# Designing a minibinder against YbeY

A tyrosine on a β-strand, with acidic side chains nearby, marks this site on the endoribonuclease YbeY from Spirochaetota. The structures and outcomes described here all come from computation, and none from an assay.

Target sequence: MQDKSISFDFESNKVEMFTKKNCKELLSIIEKIEYTINKLYKRKYQFSIYFVSSETIRNLNNQYRSKNEVTDVLSFSEIDLKYPLKFNAGNKKEFKNQNIAKYIGEIIICIDKIIERAEIEEDTIENTLVYMIFHSFLHLLGYTHDNEEEYKIIESKTYELLRRYISI

Starting binder, 77 residues: MLYLSDDDYERLKEYARRYGELEPLVDAAREVLEARRRGRRARGEPRLALAILALRQADEGEPRAIERLRRMARRFA

Folding the sequences together gives this model.
């Protein structure tokens, strides 16, 4: 694999064709997300994005979350942190040690649900996808929304990433 | 369900013999099956669920399924 910190792939050629039809600038969007994250954190977090069918994400949601329903995104973190990593220059010992560990996890996306969400929220598919990737990325870093305070924190950080993304 | 079965593991070994670069994924799959026999949770199990999807696509003749498997194998190395 190249120097890129974010990789993405598809469950099948059918899913790939459908996703690219509905999001024609996918590669440049992912590259812009990567740049935004790397600039804010001043380091490269490695993770994967997989686009899957509605049936597949329902199966994963049921298998790992005990919810037999289609969802828009699932995140599977590979790191155990006591606390979420803050936006920061990457000079802390913990940061450097975690960066050497190479990989933080996977984000699984059902493009059908992203399209549905975009329609409900009256936004573009691209903007909805970018929001979901940033939000899911923060989940990989240990941010949660189990209470109102945590929810406000993850939302505030998601919008900080979005603002930087839009300014590029 | 997207569980790694004994049949999935045998098929993965067959692809590894034929195409190369899949040994880290075979090793990861073996660890999951061994942990499951002991009733323990195995690290990286959700990534193996994604590998099962790629195996199924390879069985159906998808042109890039083997390369998807190789990419997944590199993440287990």
């Amino acid at each position: 694999m190249q120097d890129k910190s974010i990789s993405f792939d598809f469950e099948s050629n059918k899913v790939e064709m459908f996703t690219k039809k509905n999001c024609k600038e996918l590669l440049s969007i992912i590259e812009k997300i990567e740049y935004t994250i790397n600039k804010l954190y001043k380091r490269k977090y490695q993770f994967s994005i997989y686009f899957v069918s509605s049936e597949t994400i329902r199966n994963l949601n049921n298998q790992y979350r005990s919810k037999n329903e289609v969802t828009d995104v699932l995140s599977f973190s590979e790191i155990d942190l006591k606390y979420p990593l803050k936006f920061n220059a990457g000079n802390k010992k913990e940061f450097k040690n975690q960066n050497i560990a190479k990989y933080i996890g996977e984000i699984i996306i059902c493009i059908d649900k992203i399209i549905e969400r975009a329609e409900i929220e009256e936004d573009t598919i691209e903007n909805t996808l970018v929001y979901m990737i940033f939000h899911s990325f923060l989940h990989l870093l240990g941010y949660t929304h189990d209470n109102e305070e945590e929810y406000k924190i993850i939302e505030s950080k998601t919008y900080e990433l979005l603002r930087r993304y839009i300014s590029i | 369900m997207l569980y790694l079965s004994d049949d999935d593991y045998e098929r993965l070994k067959e692809y590894a013999r034929r195409y190369g670069e899949l040994e880290p994924l075979v090793d990861a799959a073996r660890e999951v099956l061994e942990a499951r026999r002991r009733g323990r949770r195995a690290r990286g199990e959700p990534r193996l669920a994604l590998a099962i999807l790629a195996l199924r696509q390879a069985d159906e003749g998808e042109p890039r399924a083997i390369e998807r498997l190789r990419r997944m194998a590199r993440r287990f190395a």

That tyrosine is target Y50. The binder begins with helices 3 and 4 against it and its N-terminus near target L60 and Q63. Each trial makes substitutions in the parent sequence, the best binder so far, and is compared with it.

## Trial 1: E45L and L50Y

What do E45L and L50Y do in helix 3? The modelled interface deteriorates, and no reliable pose emerges. Binder E45 only grazes target Y64 in the parent, while binder L50 rests against target Y50 and I108. A tyrosine may be too bulky there, though the substitutions are not tested separately.

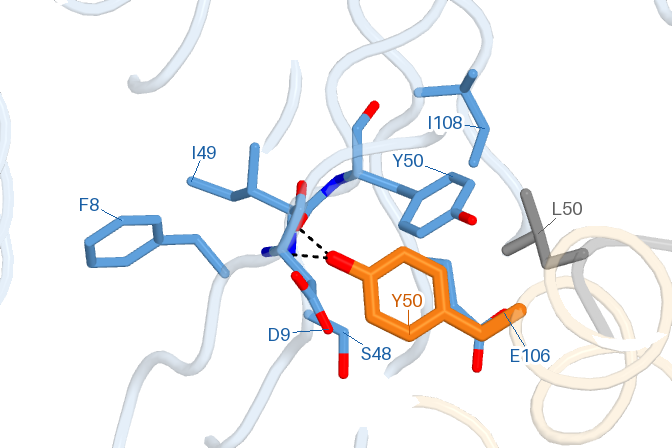
Binder L50Y near target Y50 and I108, with the old side chain gray, the new one orange and target residues blue. Here and below, any dashes link polar atoms that lie close in one sampled model; only those that persist from model to model count as bonds in the text.

## Trial 2: R47H and L50H

How does helix 3 take R47H and L50H? The pair is predicted to be harmful, leaving the binder's placement uncertain. Binder R47 forms salt bridges with target E78 and E106, which a shorter, mostly neutral histidine would struggle to keep. The other histidine brings polarity to the hydrophobic contact with target Y50 and I108.

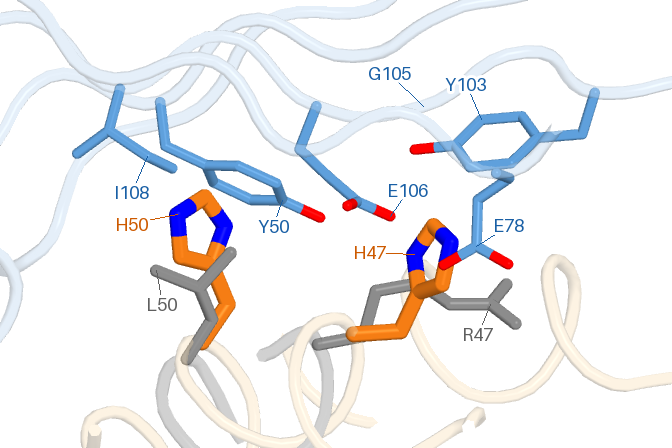
Binder R47H and L50H, overlaid on the parent's pose, near target Y50, E78, E106 and I108.

## Trial 3: R47Y and R68D

What follows from R47Y in helix 3 and R68D in helix 4? The result is computed to be unfavorable, with no dependable pose. Tyrosine removes the positive charge facing target E78 and E106. Aspartate replaces an arginine paired with target D9 and E16, so repulsion may contribute.

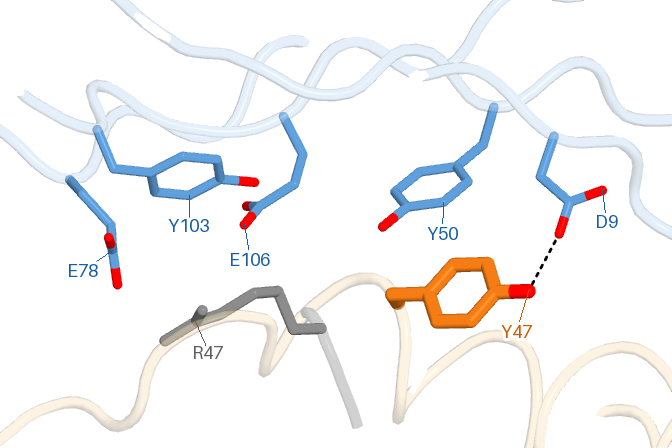
Binder R47Y near target Y50, E78, Y103 and E106.

## Trial 4: P46S and R71F

How do P46S and R71F fare? The modelled interface deteriorates, and the binder cannot be placed with confidence. In helix 3, binder P46 lies against target Y64 and F76, and serine offers those rings less nonpolar surface. In helix 4, phenylalanine cannot reproduce binder R71's salt bridge to target D9.

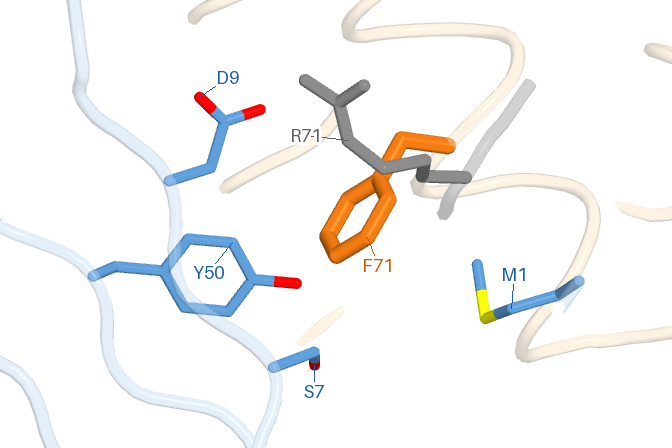
Binder R71F near target S7, D9 and Y50.

## Trial 5: P46F and A77K

What comes of P46F with A77K at the C-terminus? Together they are predicted to be harmful, and the pose is unresolved. Binder A77 has no lasting target contact, so suspicion falls on the phenylalanine, which may crowd target Y64 and F76 where the compact proline fits.

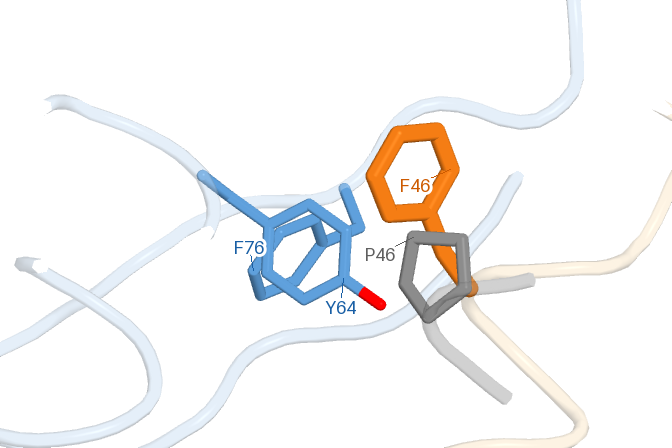
Binder P46F beside target Y64 and F76.

## Trial 6: L50R and R68Y

What is the effect of L50R with R68Y? The combination is computed to be unfavorable and yields no trustworthy pose, so the starting binder remains the parent sequence. Arginine brings charge to the nonpolar contact with target Y50 and I108, while tyrosine removes it beside target D9 and E16. Either could be responsible.

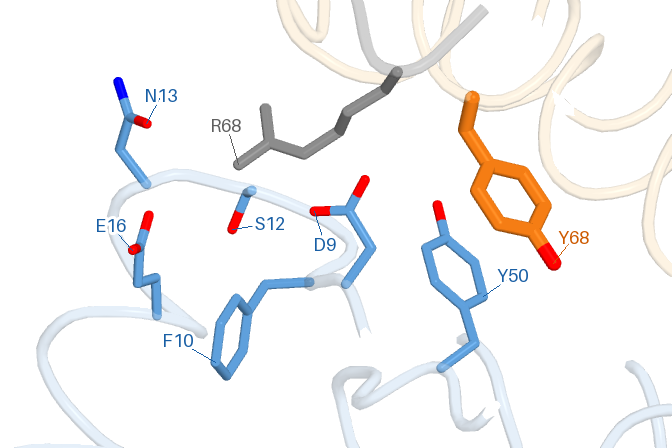
Binder R68Y near target D9, F10, S12 and E16.

## Trial 7: M1F and R47T

What happens with M1F at the N-terminus and R47T in helix 3? The modelled interface improves greatly, and both enter the parent sequence. Binder F1 lies against target N59, where methionine has no steady contact. Binder T47 gives up the arginine's salt bridges but touches target Y50 and hydrogen-bonds to it and target E106, suggesting that a short hydroxyl side chain suits this spot.

Elsewhere, target E78 gains a salt bridge from binder R75 and a hydrogen bond from binder G44's backbone, and binder E45 bonds to target Y64. Binder R68 loses its salt bridges. Neither substitution can be credited alone.

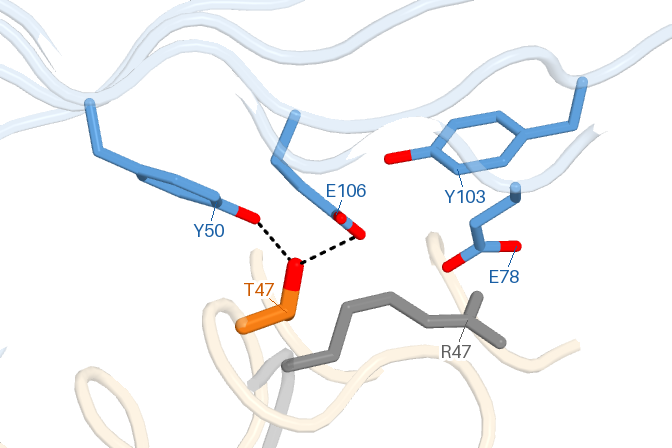
Binder R47T near target Y50, E78, Y103 and E106.

## Trial 8: E45A and L53E

How does helix 3 respond to E45A and L53E? They are predicted to be very harmful. Alanine loses binder E45's hydrogen bond to target Y64 and hardly reaches the ring. Binder L53 leans on target E11, so glutamate there puts like charges together, a plausible source of the penalty.

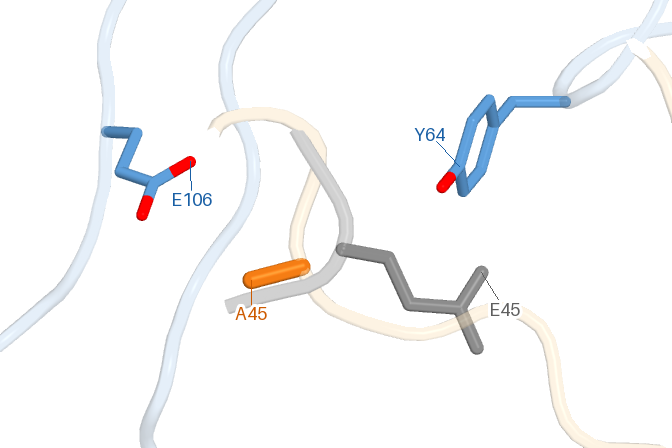
Binder E45A near target Y64 and E106.

## Trial 9: G44R and M72F

What do G44R in a loop and M72F in helix 4 bring? The modelled interface deteriorates. Binder R44 keeps the backbone bond to target E78 and adds contact with target Y103 and E106, while binder F72 meets target Y50 as methionine does. These contacts do not explain the decline, though binder R75 trades its salt bridge with target E78 for one with target D9.

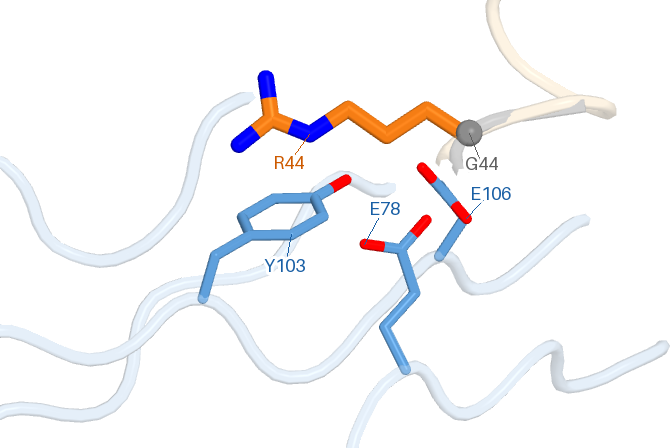
Binder G44R near target E78, Y103 and E106.

## Trial 10: R68L and R75W

Where do R68L and R75W leave helix 4? The pair is computed to be strongly unfavorable, with no reliable pose. Leucine cannot make binder R68's hydrogen bond to target N13, and tryptophan cannot make binder R75's salt bridges to target E78 and E106. Hydrophobic replacements seem poorly matched to this acidic surface.

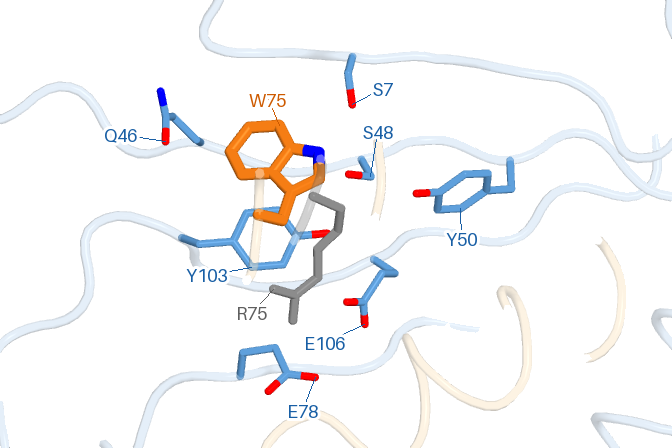
Binder R75W near target Y50, E78, Y103 and E106.

## Trial 11: L2S and R68S

What results from L2S and R68S? The modelled interface deteriorates sharply, and the pose becomes uncertain. Binder L2, in the N-terminal loop, touches target L60, while binder R68 reaches target S12 and N13. Serine is probably too short for either role.

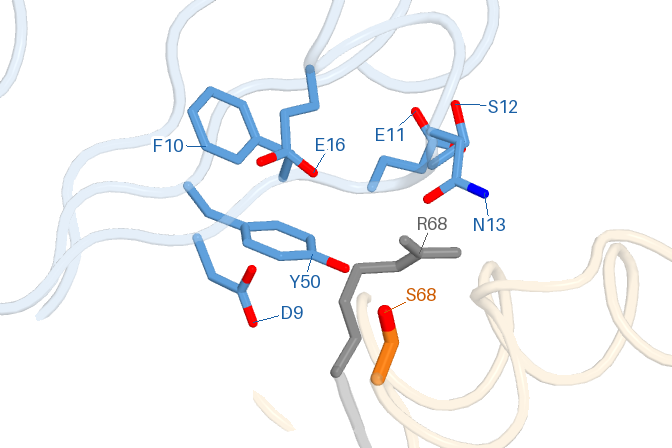
Binder R68S near target D9, S12, N13 and E16.

## Trial 12: R41M and M72V

How do R41M and M72V compare with the parent sequence? They are predicted to be very harmful. Binder M41, in a loop, preserves the contact with target Y64, but binder V72 only brushes target Y50. Binder T47 and E45 also lose their hydrogen bonds to those tyrosines. Valine's shorter reach and poorer helix propensity may be involved.

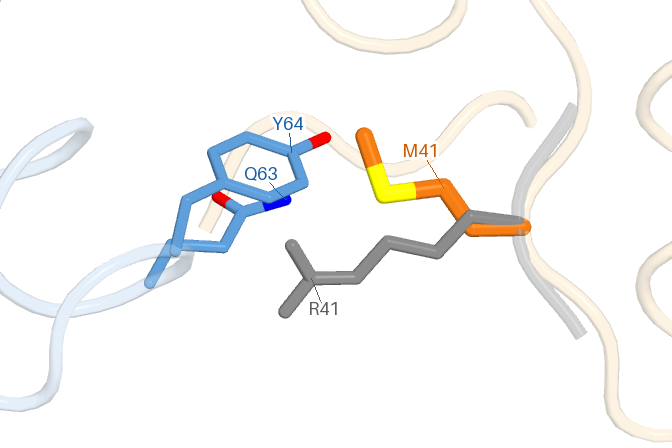
Binder R41M near target Q63 and Y64.

## Trial 13: L2S and E62K

What does L2S do alongside E62K? This pairing is computed to be strongly unfavorable. Both loop positions lose steady contact: binder S2 with target L60, and binder K62 with target N13. Lysine cannot accept the backbone hydrogen bond that glutamate does. Binder R68 regains its salt bridge to target D9, apparently without compensating.

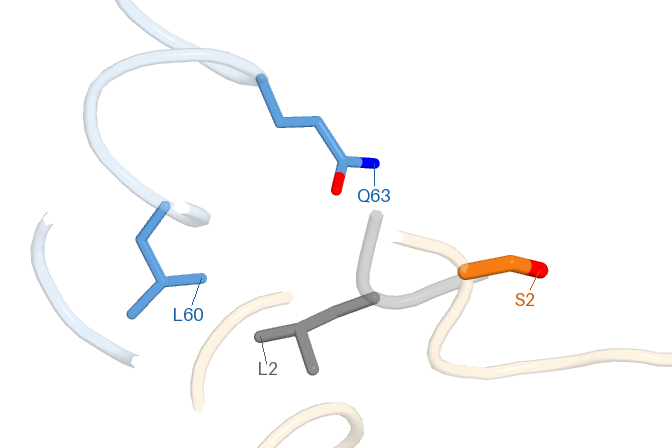
Binder L2S near target L60 and Q63.

## Trial 14: L2R and A49D

What is the outcome of L2R with A49D? The modelled interface improves, and both join the parent sequence. Binder R2 leaves target L60 and only skims target Q63, so leucine is not indispensable there. In helix 3, binder D49 rests on target L60, which alanine scarcely reaches, and hydrogen-bonds to target Q63 and Y64. These new contacts may outweigh the bonds that binder E45 and T47 lose, although aspartate is not tested alone.

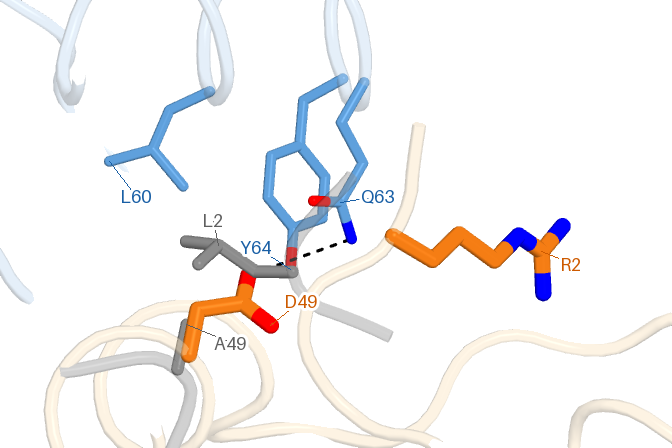
Binder L2R and A49D near target L60, Q63 and Y64.

## Trial 15: T47L and E62N

What changes with T47L and E62N? The modelled interface deteriorates markedly. Binder L47 still touches target Y50 but has no hydroxyl to bond with target E106. The shorter binder N62 loses glutamate's hydrogen bonds to target N13 and hardly contacts it. The loss of these polar links is a likely cause.

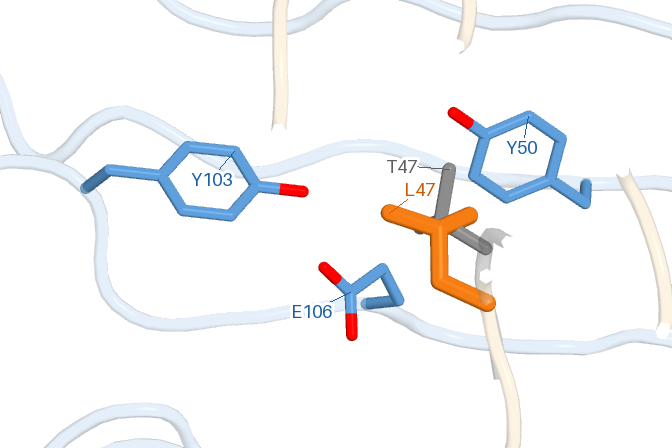
Binder T47L near target Y50, Y103 and E106.

## Trial 16: R43N and Q57E

How do R43N in a loop and Q57E in helix 3 turn out? They are predicted to be helpful, and both are kept. Binder N43 still touches target E78 but loses the hydrogen bond to its backbone. Binder E57 stays against target S12 and moves its hydrogen bond from the backbone of target E11 to that of target N13, a suitable donor for a carboxylate. Binder E45 and T47 recover their bonds to target Y64 and Y50, while binder D49 loses its bond to target Q63. The source of the gain is unresolved.

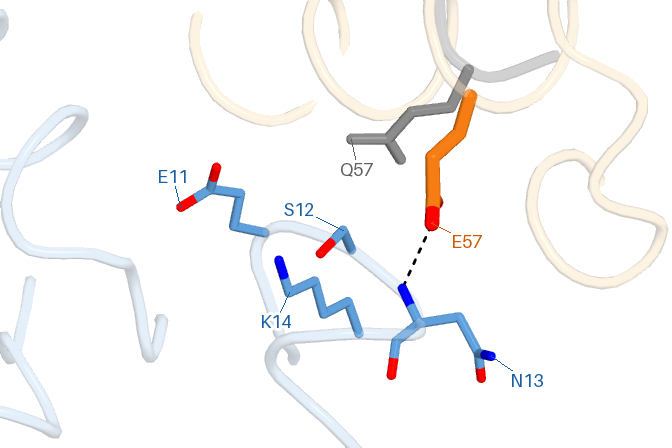
Binder Q57E near target E11, S12 and N13.

## What this target wants from a binder

The best design carries M1F, L2R, R43N, R47T, A49D and Q57E. Its interface is modelled with confidence and is computed to be far more favorable than the starting one.

Final binder: FRYLSDDDYERLKEYARRYGELEPLVDAAREVLEARRRGRRANGEPTLDLAILALREADEGEPRAIERLRRMARRFA

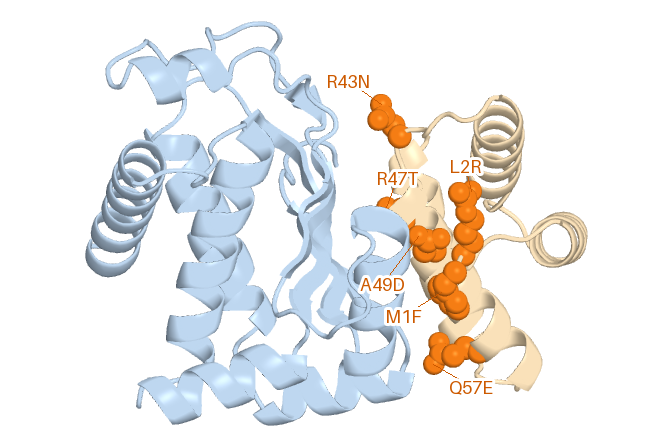
The final complex, with the target pale blue, the binder pale orange and side chains that differ from the start as orange spheres.

Because substitutions come in pairs, preferences at single positions are inferences. Around target Y50, the predictions favor binder T47's small hydroxyl side chain, with L50 and M72 supplying nonpolar contact. They also favor compact P46 against target F76 and uncharged L53 beside target E11.

Toward the target's helix, they favor binder F1 against target N59, and the carboxylates of binder E45 and D49 at target Y64. Binder E57 and E62 suit the region around target N13. In helix 4, binder R68, R71 and R75 supply long, positive side chains for target D9, E16, E78 and E106.

The predictions argue against removing those arginines, placing a negative charge at binder position 53, and putting rings or charge at position 50. They also disfavor the variants that shorten binder E62 or M72, or replace T47 with a purely hydrophobic residue.